The target was a DUF4248 domain-containing protein from Bacteroidota.

Target sequence: MMPIIFDDEQLPKVKAYYKYELAEMYCVCTKTFSAWIHMYFEELQQFGYTKHTKLLRPEIVKFLFERLGEP

Starting antibody Fv, numbered sequentially along each chain: VH: QVQLVQSGAEVKKPGASVKVSCKASGYTFTSYLLNWMRQAPGQGLEWMGWIIPGAAETTYADKFQGRVTFTLDTSISTAYMELSRLRSDDTAVYYCARGQEGRLHAGFYWGQGTLVTVSS VL: DVVMTQSPLSLPVTLGQPASISCRSSQSLLGKRGKTQLHWYLQKPGQSPQLLIYLVSKRASGVPDRFSGSGSGTDFTLKISRVEAEDVGVYYCMQDSHFPPTFGQGTKLEIK

Predicted complex (target, then binder):
Amino acid sequence: MMPIIFDDEQLPKVKAYYKYELAEMYCVCTKTFSAWIHMYFEELQQFGYTKHTKLLRPEIVKFLFERLGEP
Amino acid sequence: QVQLVQSGAEVKKPGASVKVSCKASGYTFTSYLLNWMRQAPGQGLEWMGWIIPGAAETTYADKFQGRVTFTLDTSISTAYMELSRLRSDDTAVYYCARGQEGRLHAGFYWGQGTLVTVSS
Amino acid sequence: DVVMTQSPLSLPVTLGQPASISCRSSQSLLGKRGKTQLHWYLQKPGQSPQLLIYLVSKRASGVPDRFSGSGSGTDFTLKISRVEAEDVGVYYCMQDSHFPPTFGQGTKLEIK
Repeated sequence: MMPIIFDDEQLPKVKAYYKYELAEMYCVCTKTFSAWIHMYFEELQQFGYTKHTKLLRPEIVKFLFERLGEP
Repeated sequence: QVQLVQSGAEVKKPGASVKVSCKASGYTFTSYLLNWMRQAPGQGLEWMGWIIPGAAETTYADKFQGRVTFTLDTSISTAYMELSRLRSDDTAVYYCARGQEGRLHAGFYWGQGTLVTVSS
Repeated sequence: DVVMTQSPLSLPVTLGQPASISCRSSQSLLGKRGKTQLHWYLQKPGQSPQLLIYLVSKRASGVPDRFSGSGSGTDFTLKISRVEAEDVGVYYCMQDSHFPPTFGQGTKLEIK
């Protein structure tokens, strides 16, 4: 695991986000962001994610920050 | 050593179909998005769509909707692109391309390309 | 669809001289935090495309530091500080910030 270095406004807080909010943080449209996270679909299912999920719970958000890196 | 090895060149008549294979090695096949692109002779690159192996999910560019189908055989780490009702302007080199980790999911590793010639 | 327009389409360059390629998008590629999904590829003669620059300015592994990228919003530039013979080929910009992903039409770099 490599450390992620942010500016002084620091790491985004791990909290619930709507999928569209994370897409904006990553500077992509929601359709692109959904495709990105669906690469981890099997893992996301363990957190209760489905393709209809709009609100991403904090445990999913933490997982995605670890896999996609800093927004 | 990520590799994407594609099937050989094909010559088809208008109205036929073609199925191009893309065999992946050197990585976990289900962990990365796979793009399909094409390049007509002497012209630029055109995105055709992508497939997400882990979710068994496909997305096609509007231009190809209804004519293209992406499929997988995960037991042999191989993706397929089938294009039907071929026209002469479908003559192109077809590429599969895998993304990278993090935020770089666009084509990072490319297959060698497959020339499909459609001649009347 | 976002149209990516490259300039020039043909770029003859003397060995050792700088080269600059422009890419313009029909829509802004900026999102929040200023990060941009804009990438550059090089297709050498007879080869598949290879990634050169990603996220506007980051060099892919193995890419020499004479290649640099810059830009924001709708205007992006790839620069080669000193062109070498191995740089010959067609350069493409590509965006995947908006769906669908789209490429520029390409810039053919040749040694004159």

All structures and outcomes here were computed, and none was measured by experiment.

Round 1 changed heavy-chain tryptophan 50 to glycine in CDR-H2, where the indole had rested against target Ala35. Computed against the starting sequence, the substitution was strongly negative for binding and was dropped. The variant could not be placed reliably on the target. Glycine has no side chain, so it probably left a hole against the target helix.

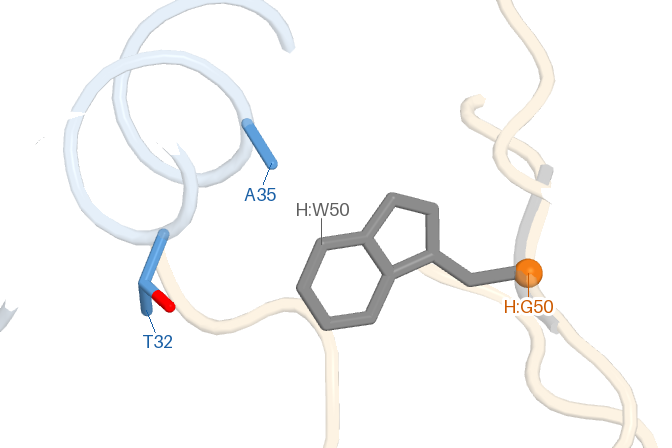
Heavy-chain tryptophan 50 to glycine, overlaid on the parent pose near target Thr32 and Ala35, with the old side chain gray, the new residue orange and the target blue. In every panel, a dashed line is a polar contact in that particular model; the text counts only contacts that most of the models share.

Round 2 combined heavy-chain glutamate 57 to aspartate (CDR-H2) with light-chain arginine 33 to tyrosine (CDR-L1). The glutamate had hydrogen-bonded to target His38, and the arginine had formed a salt bridge with target Glu70. Grafting the pair onto the parent sequence loosened its predicted grip, so neither was kept. No dependable pose emerged. Aspartate's shorter reach or the loss of the positive charge could have been responsible.

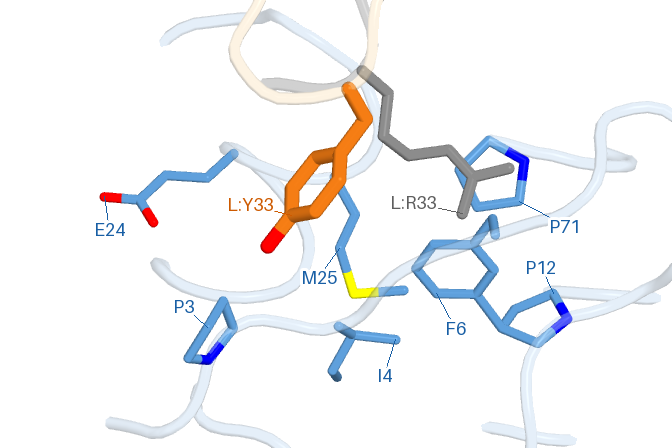
Light-chain arginine 33 to tyrosine, with target residues including Pro12, Glu24, Met25 and Pro71.

Round 3 changed heavy-chain serine 31 to arginine (CDR-H1) and heavy-chain histidine 105 to glycine (CDR-H3). The serine had grazed target Met39, while the histidine had packed against target Trp36 and hydrogen-bonded to it. In this variant, the binder's modelled hold was stronger, and it became the parent sequence. The arginine formed a salt bridge with target Glu43, and the glycine only brushed target Trp36. Either the charge pair or reduced crowding in CDR-H3 might have helped, but this round could not separate them.

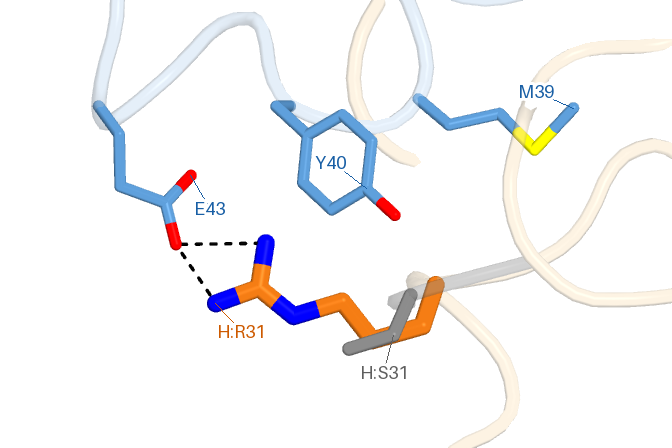
Heavy-chain serine 31 to arginine, with target Met39, Tyr40 and Glu43.

Round 4 changed heavy-chain glutamate 57 to serine. The glutamate had both leaned on target His38 and hydrogen-bonded to it. Relative to the parent sequence, the computed effect on binding was strongly negative, and glutamate stayed. The complex was too uncertain to read contacts from, but serine was probably too short to reach the histidine, as aspartate may have been.

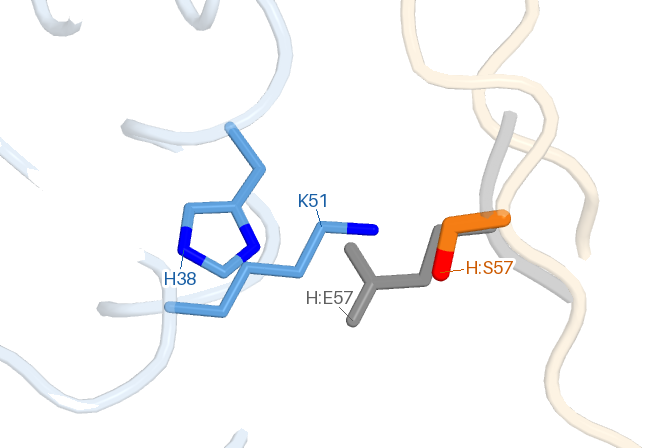
Heavy-chain glutamate 57 to serine, overlaid on the parent pose near target His38 and Lys51.

Round 5 paired heavy-chain arginine 103 to lysine (CDR-H3) with light-chain glycine 31 to asparagine (CDR-L1). The arginine had lain against target Tyr26, Trp36 and Leu68, and the glycine had just reached target Cys27. Adding both to the parent sequence greatly loosened its predicted grip, and they were discarded. With no reliable pose, the cause stayed unclear. Lysine may have packed less well than the flat guanidinium group, or asparagine may have crowded the cysteine.

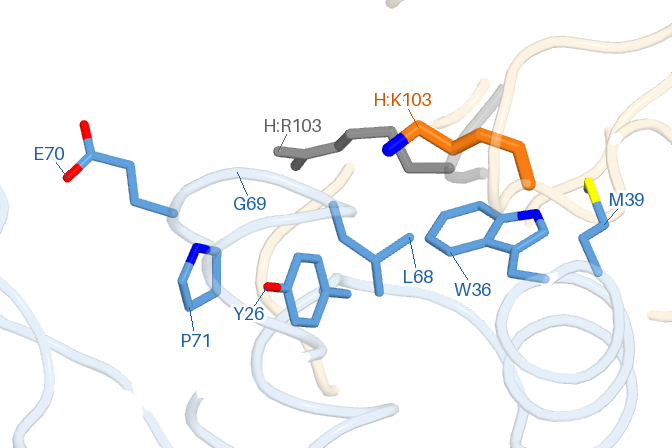
Heavy-chain arginine 103 to lysine, overlaid on the parent pose near target Tyr26, Trp36 and Leu68.

Round 6 changed light-chain phenylalanine 99 to aspartate in CDR-L3, where the ring had packed against target Lys31. The variant's expected hold was far weaker, so phenylalanine stayed. No convincing arrangement of the complex was found. An acid beside a lysine can look attractive, but the ring probably covered the hydrocarbon part of that side chain, which aspartate would do poorly.

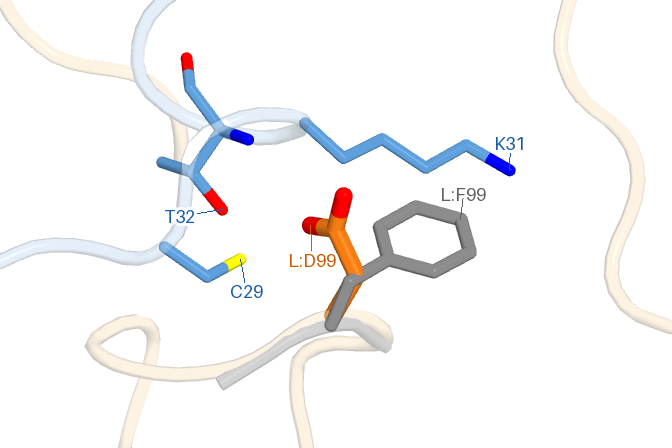
Light-chain phenylalanine 99 to aspartate, overlaid on the parent pose near target Cys29, Lys31 and Thr32.

Round 7 combined heavy-chain isoleucine 52 to alanine (CDR-H2) with light-chain glutamine 37 to tyrosine (CDR-L1). The isoleucine had touched target Ala35, His38 and Met39, and the glutamine had touched target Val28 and Trp36. Computed against the parent sequence, the pair was strongly negative for binding and was dropped. Its placement was unreliable. Alanine may have given up hydrophobic packing, tyrosine may have been too bulky, or both.

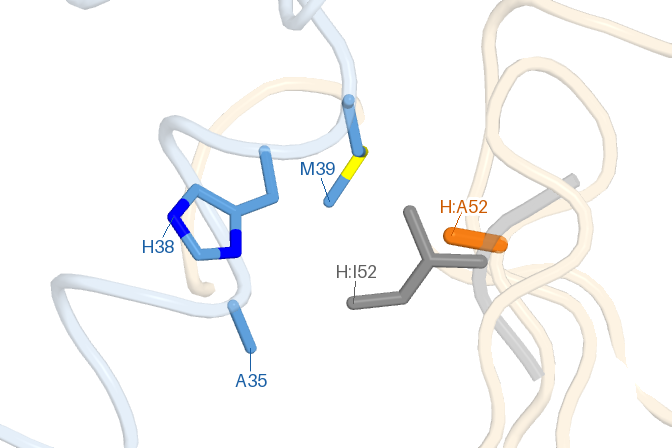
Heavy-chain isoleucine 52 to alanine, overlaid on the parent pose near target Ala35, His38 and Met39.

Round 8 changed heavy-chain leucine 104 to proline in CDR-H3. The leucine had made no consistent contact with the target. Grafting proline onto the parent sequence improved its predicted grip, and the substitution was carried forward. The ring settled against target Trp36 and Met39. Elsewhere, heavy-chain Leu33 gained packing against target Ala35, and heavy-chain Glu57 gained a salt bridge with target Lys51. Proline restricts the backbone, so it plausibly held the loop in a shape that fitted this hydrophobic patch.

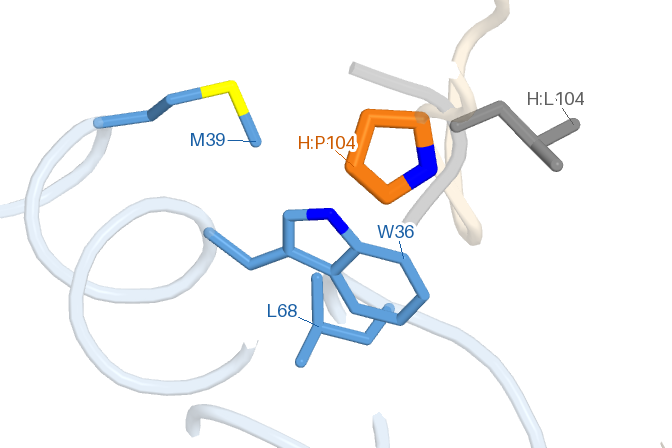
Heavy-chain leucine 104 to proline, with target Trp36, Met39 and Leu68.

Round 9 changed heavy-chain proline 104 to isoleucine, replacing the ring that sat on target Trp36 and Met39. In this variant, the modelled hold was weaker, and proline was retained. Isoleucine found no lasting contact, and heavy-chain Leu33 lost target Ala35, although heavy-chain Arg103 gained a hydrogen bond to the backbone of target Leu68. Since neither leucine nor isoleucine engaged the patch, proline's geometry probably mattered more than hydrophobicity alone.

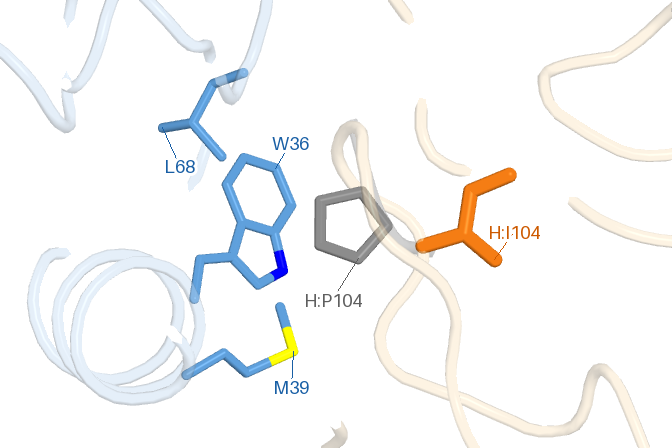
Heavy-chain proline 104 to isoleucine, with target Trp36, Met39 and Leu68.

Round 10 returned heavy-chain arginine 31 to serine. The arginine had packed against target Tyr40 and formed a salt bridge with target Glu43. Compared with the parent sequence, computed binding was about flat, and arginine stayed. Serine made only glancing contact with target Met39, so the salt bridge apparently added little. That pointed to heavy-chain Gly105 as the likelier source of the gain in round 3, although the neighboring proline had arrived in between.

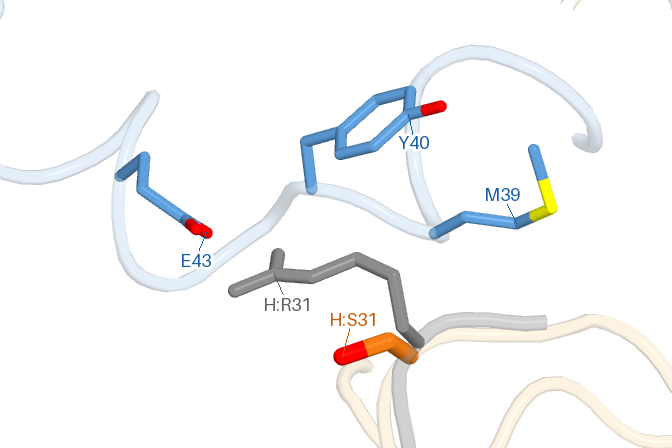
Heavy-chain arginine 31 to serine, with target Met39, Tyr40 and Glu43.

Round 11 paired heavy-chain arginine 103 to aspartate with light-chain glycine 31 to serine. The arginine had packed against target Tyr26 and Trp36 and hydrogen-bonded to the backbones of target Tyr26 and Leu68, while the glycine had skimmed target Cys27. Introducing both improved the predicted grip, giving a new parent sequence.

The aspartate had no persistent target contact, while the serine nestled against target Cys27. Light-chain Arg33 and Gln37 gained hydrogen bonds to the backbones of target Pro71 and Tyr26, respectively. Heavy-chain Ala55 lost its packing against target His38, and light-chain Lys35 lost its hydrogen bond to target Pro71. Removing the long, positive arginine may have let the basic CDR-L1 loop seat better.

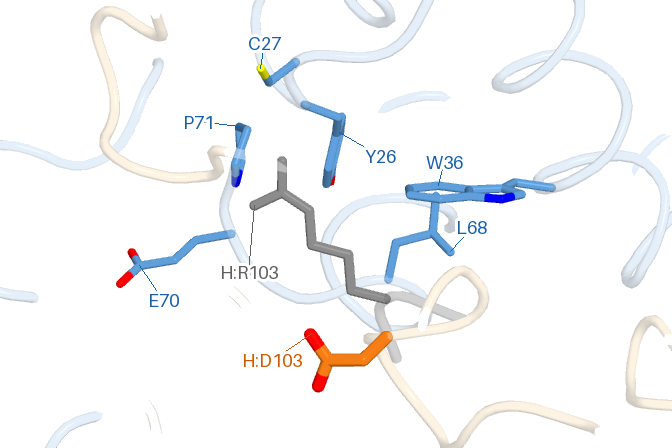
Heavy-chain arginine 103 to aspartate, with target residues including Tyr26, Trp36 and Leu68.

Round 12 changed light-chain glutamine 37 to tyrosine and light-chain phenylalanine 99 to isoleucine. The glutamine had hydrogen-bonded to the backbone of target Tyr26 and touched target Cys27 and Val28, and the phenylalanine had covered target Lys31. The variant's predicted hold was far weaker, and neither substitution was kept. No trustworthy pose was available. Tyrosine may have fitted poorly, or isoleucine may have been a poor stand-in for a flat ring, but neither was tested alone.

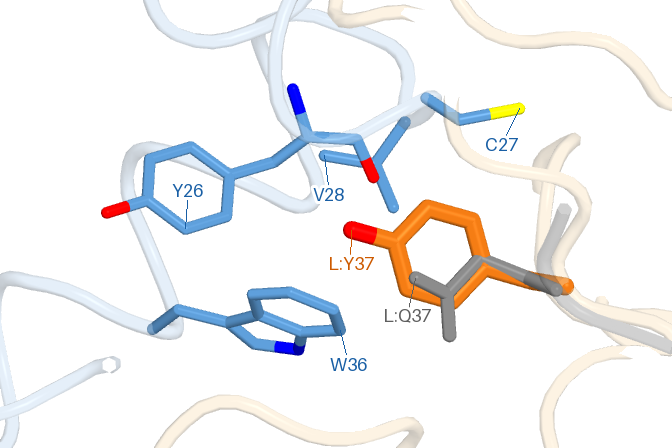
Light-chain glutamine 37 to tyrosine, overlaid on the parent pose near target Tyr26, Cys27, Val28 and Trp36.

Round 13 changed light-chain arginine 33 to alanine. The arginine had hydrogen-bonded to the backbones of target Gln10 and Pro71 and packed against that proline. Computed against the parent sequence, the substitution was strongly negative for binding and was dropped. The new contacts could not be established. Arginine's length and hydrogen-bond donors probably let it bridge two target loops, which a methyl group cannot do.

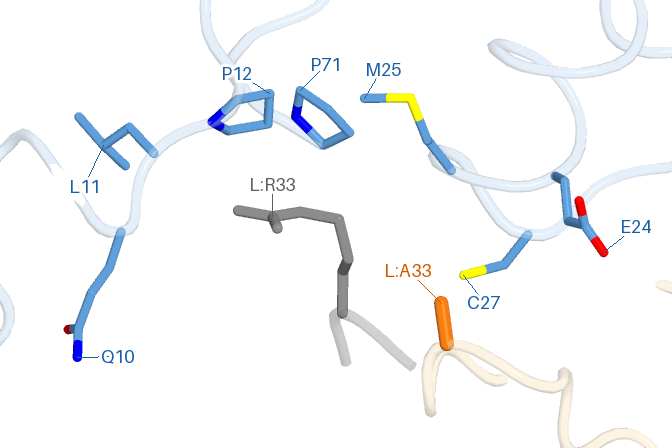
Light-chain arginine 33 to alanine, with target residues including Gln10, Pro12 and Pro71.

Round 14 combined light-chain leucine 30 to glutamine (CDR-L1) with light-chain aspartate 96 to serine (CDR-L3). The leucine had made faint contact with target Cys27, and the aspartate with target Val28, Thr32 and Trp36. Grafting them onto the parent sequence left its predicted grip essentially unchanged, and they were not adopted. The glutamine still grazed target Cys27 and the serine target Val28 and Thr32, while light-chain Arg33 lost its hydrogen bond to target Pro71. Both positions were probably too lightly engaged to matter much.

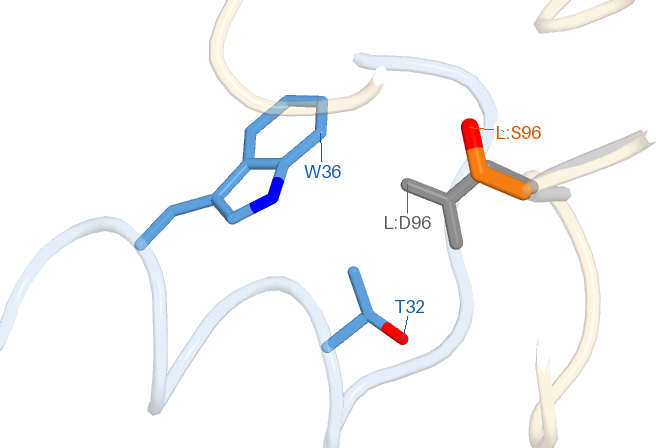
Light-chain aspartate 96 to serine, with target Thr32 and Trp36.

Round 15 returned light-chain serine 31 to glycine, removing a side chain that had rested on target Cys27. In this variant, the modelled hold was about the same, and serine stayed. Glycine scarcely reached the cysteine, light-chain Lys35 picked up packing against it, and light-chain Arg33 lost its hydrogen bond to target Pro71. Serine thus looked dispensable, suggesting that the gain in round 11 came mainly from heavy-chain Asp103.

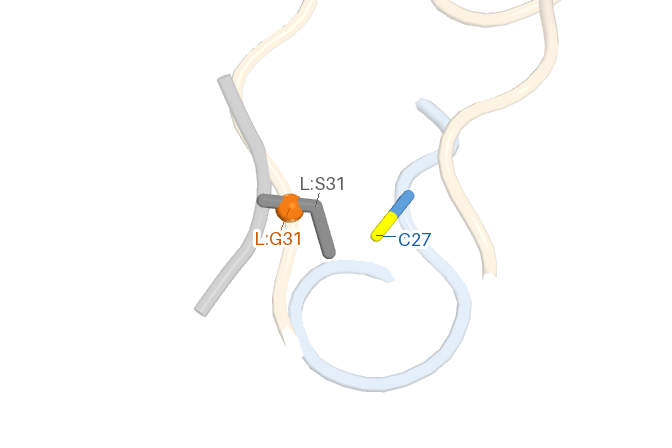
Light-chain serine 31 to glycine, with target Cys27.

The best design overall was the one from round 11, carrying heavy-chain Arg31, Asp103, Pro104 and Gly105 together with light-chain Ser31. Its predicted binding was far better than that of the start, and its interface was modelled with moderate confidence.

Final sequence: VH: QVQLVQSGAEVKKPGASVKVSCKASGYTFTRYLLNWMRQAPGQGLEWMGWIIPGAAETTYADKFQGRVTFTLDTSISTAYMELSRLRSDDTAVYYCARGQEGDPGAGFYWGQGTLVTVSS VL: DVVMTQSPLSLPVTLGQPASISCRSSQSLLSKRGKTQLHWYLQKPGQSPQLLIYLVSKRASGVPDRFSGSGSGTDFTLKISRVEAEDVGVYYCMQDSHFPPTFGQGTKLEIK

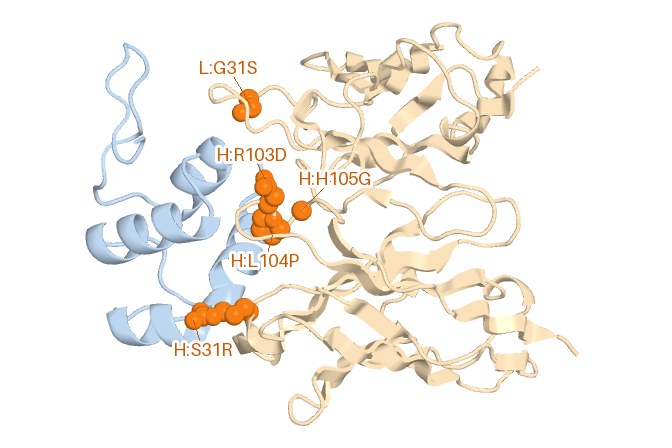
The whole final complex, with the target pale blue, the binder pale orange and the side chains that differ from the start as orange spheres.

Against the target helix bearing Ala35, Trp36, His38 and Met39, the predictions favored a bulky aromatic at heavy-chain 50, glutamate's reach at heavy-chain 57 and proline at heavy-chain 104. They also appeared to favor aspartate over a long basic residue at heavy-chain 103 and, less certainly, glycine at heavy-chain 105. Heavy-chain Leu33 and Ile52 added hydrophobic packing, although neither was tested alone.

On the light chain, they favored Arg33 reaching the target backbone at Gln10 and Pro71, and the aromatic Phe99 against target Lys31. Light-chain Gln37 and Ser97 supplied hydrogen bonds along the target backbone between Tyr26 and Cys29, though their individual contributions were not isolated. Heavy-chain 31 and light-chain 30 and 96 tolerated the alternatives tried, and light-chain 31 accepted glycine or serine.

The predictions argued against shrinking heavy-chain Trp50, heavy-chain Glu57 or light-chain Arg33, against a branched aliphatic residue at heavy-chain 104, and against an acid at light-chain 99. Tyrosine at light-chain 37 also looked worth avoiding, on the weaker evidence of paired substitutions.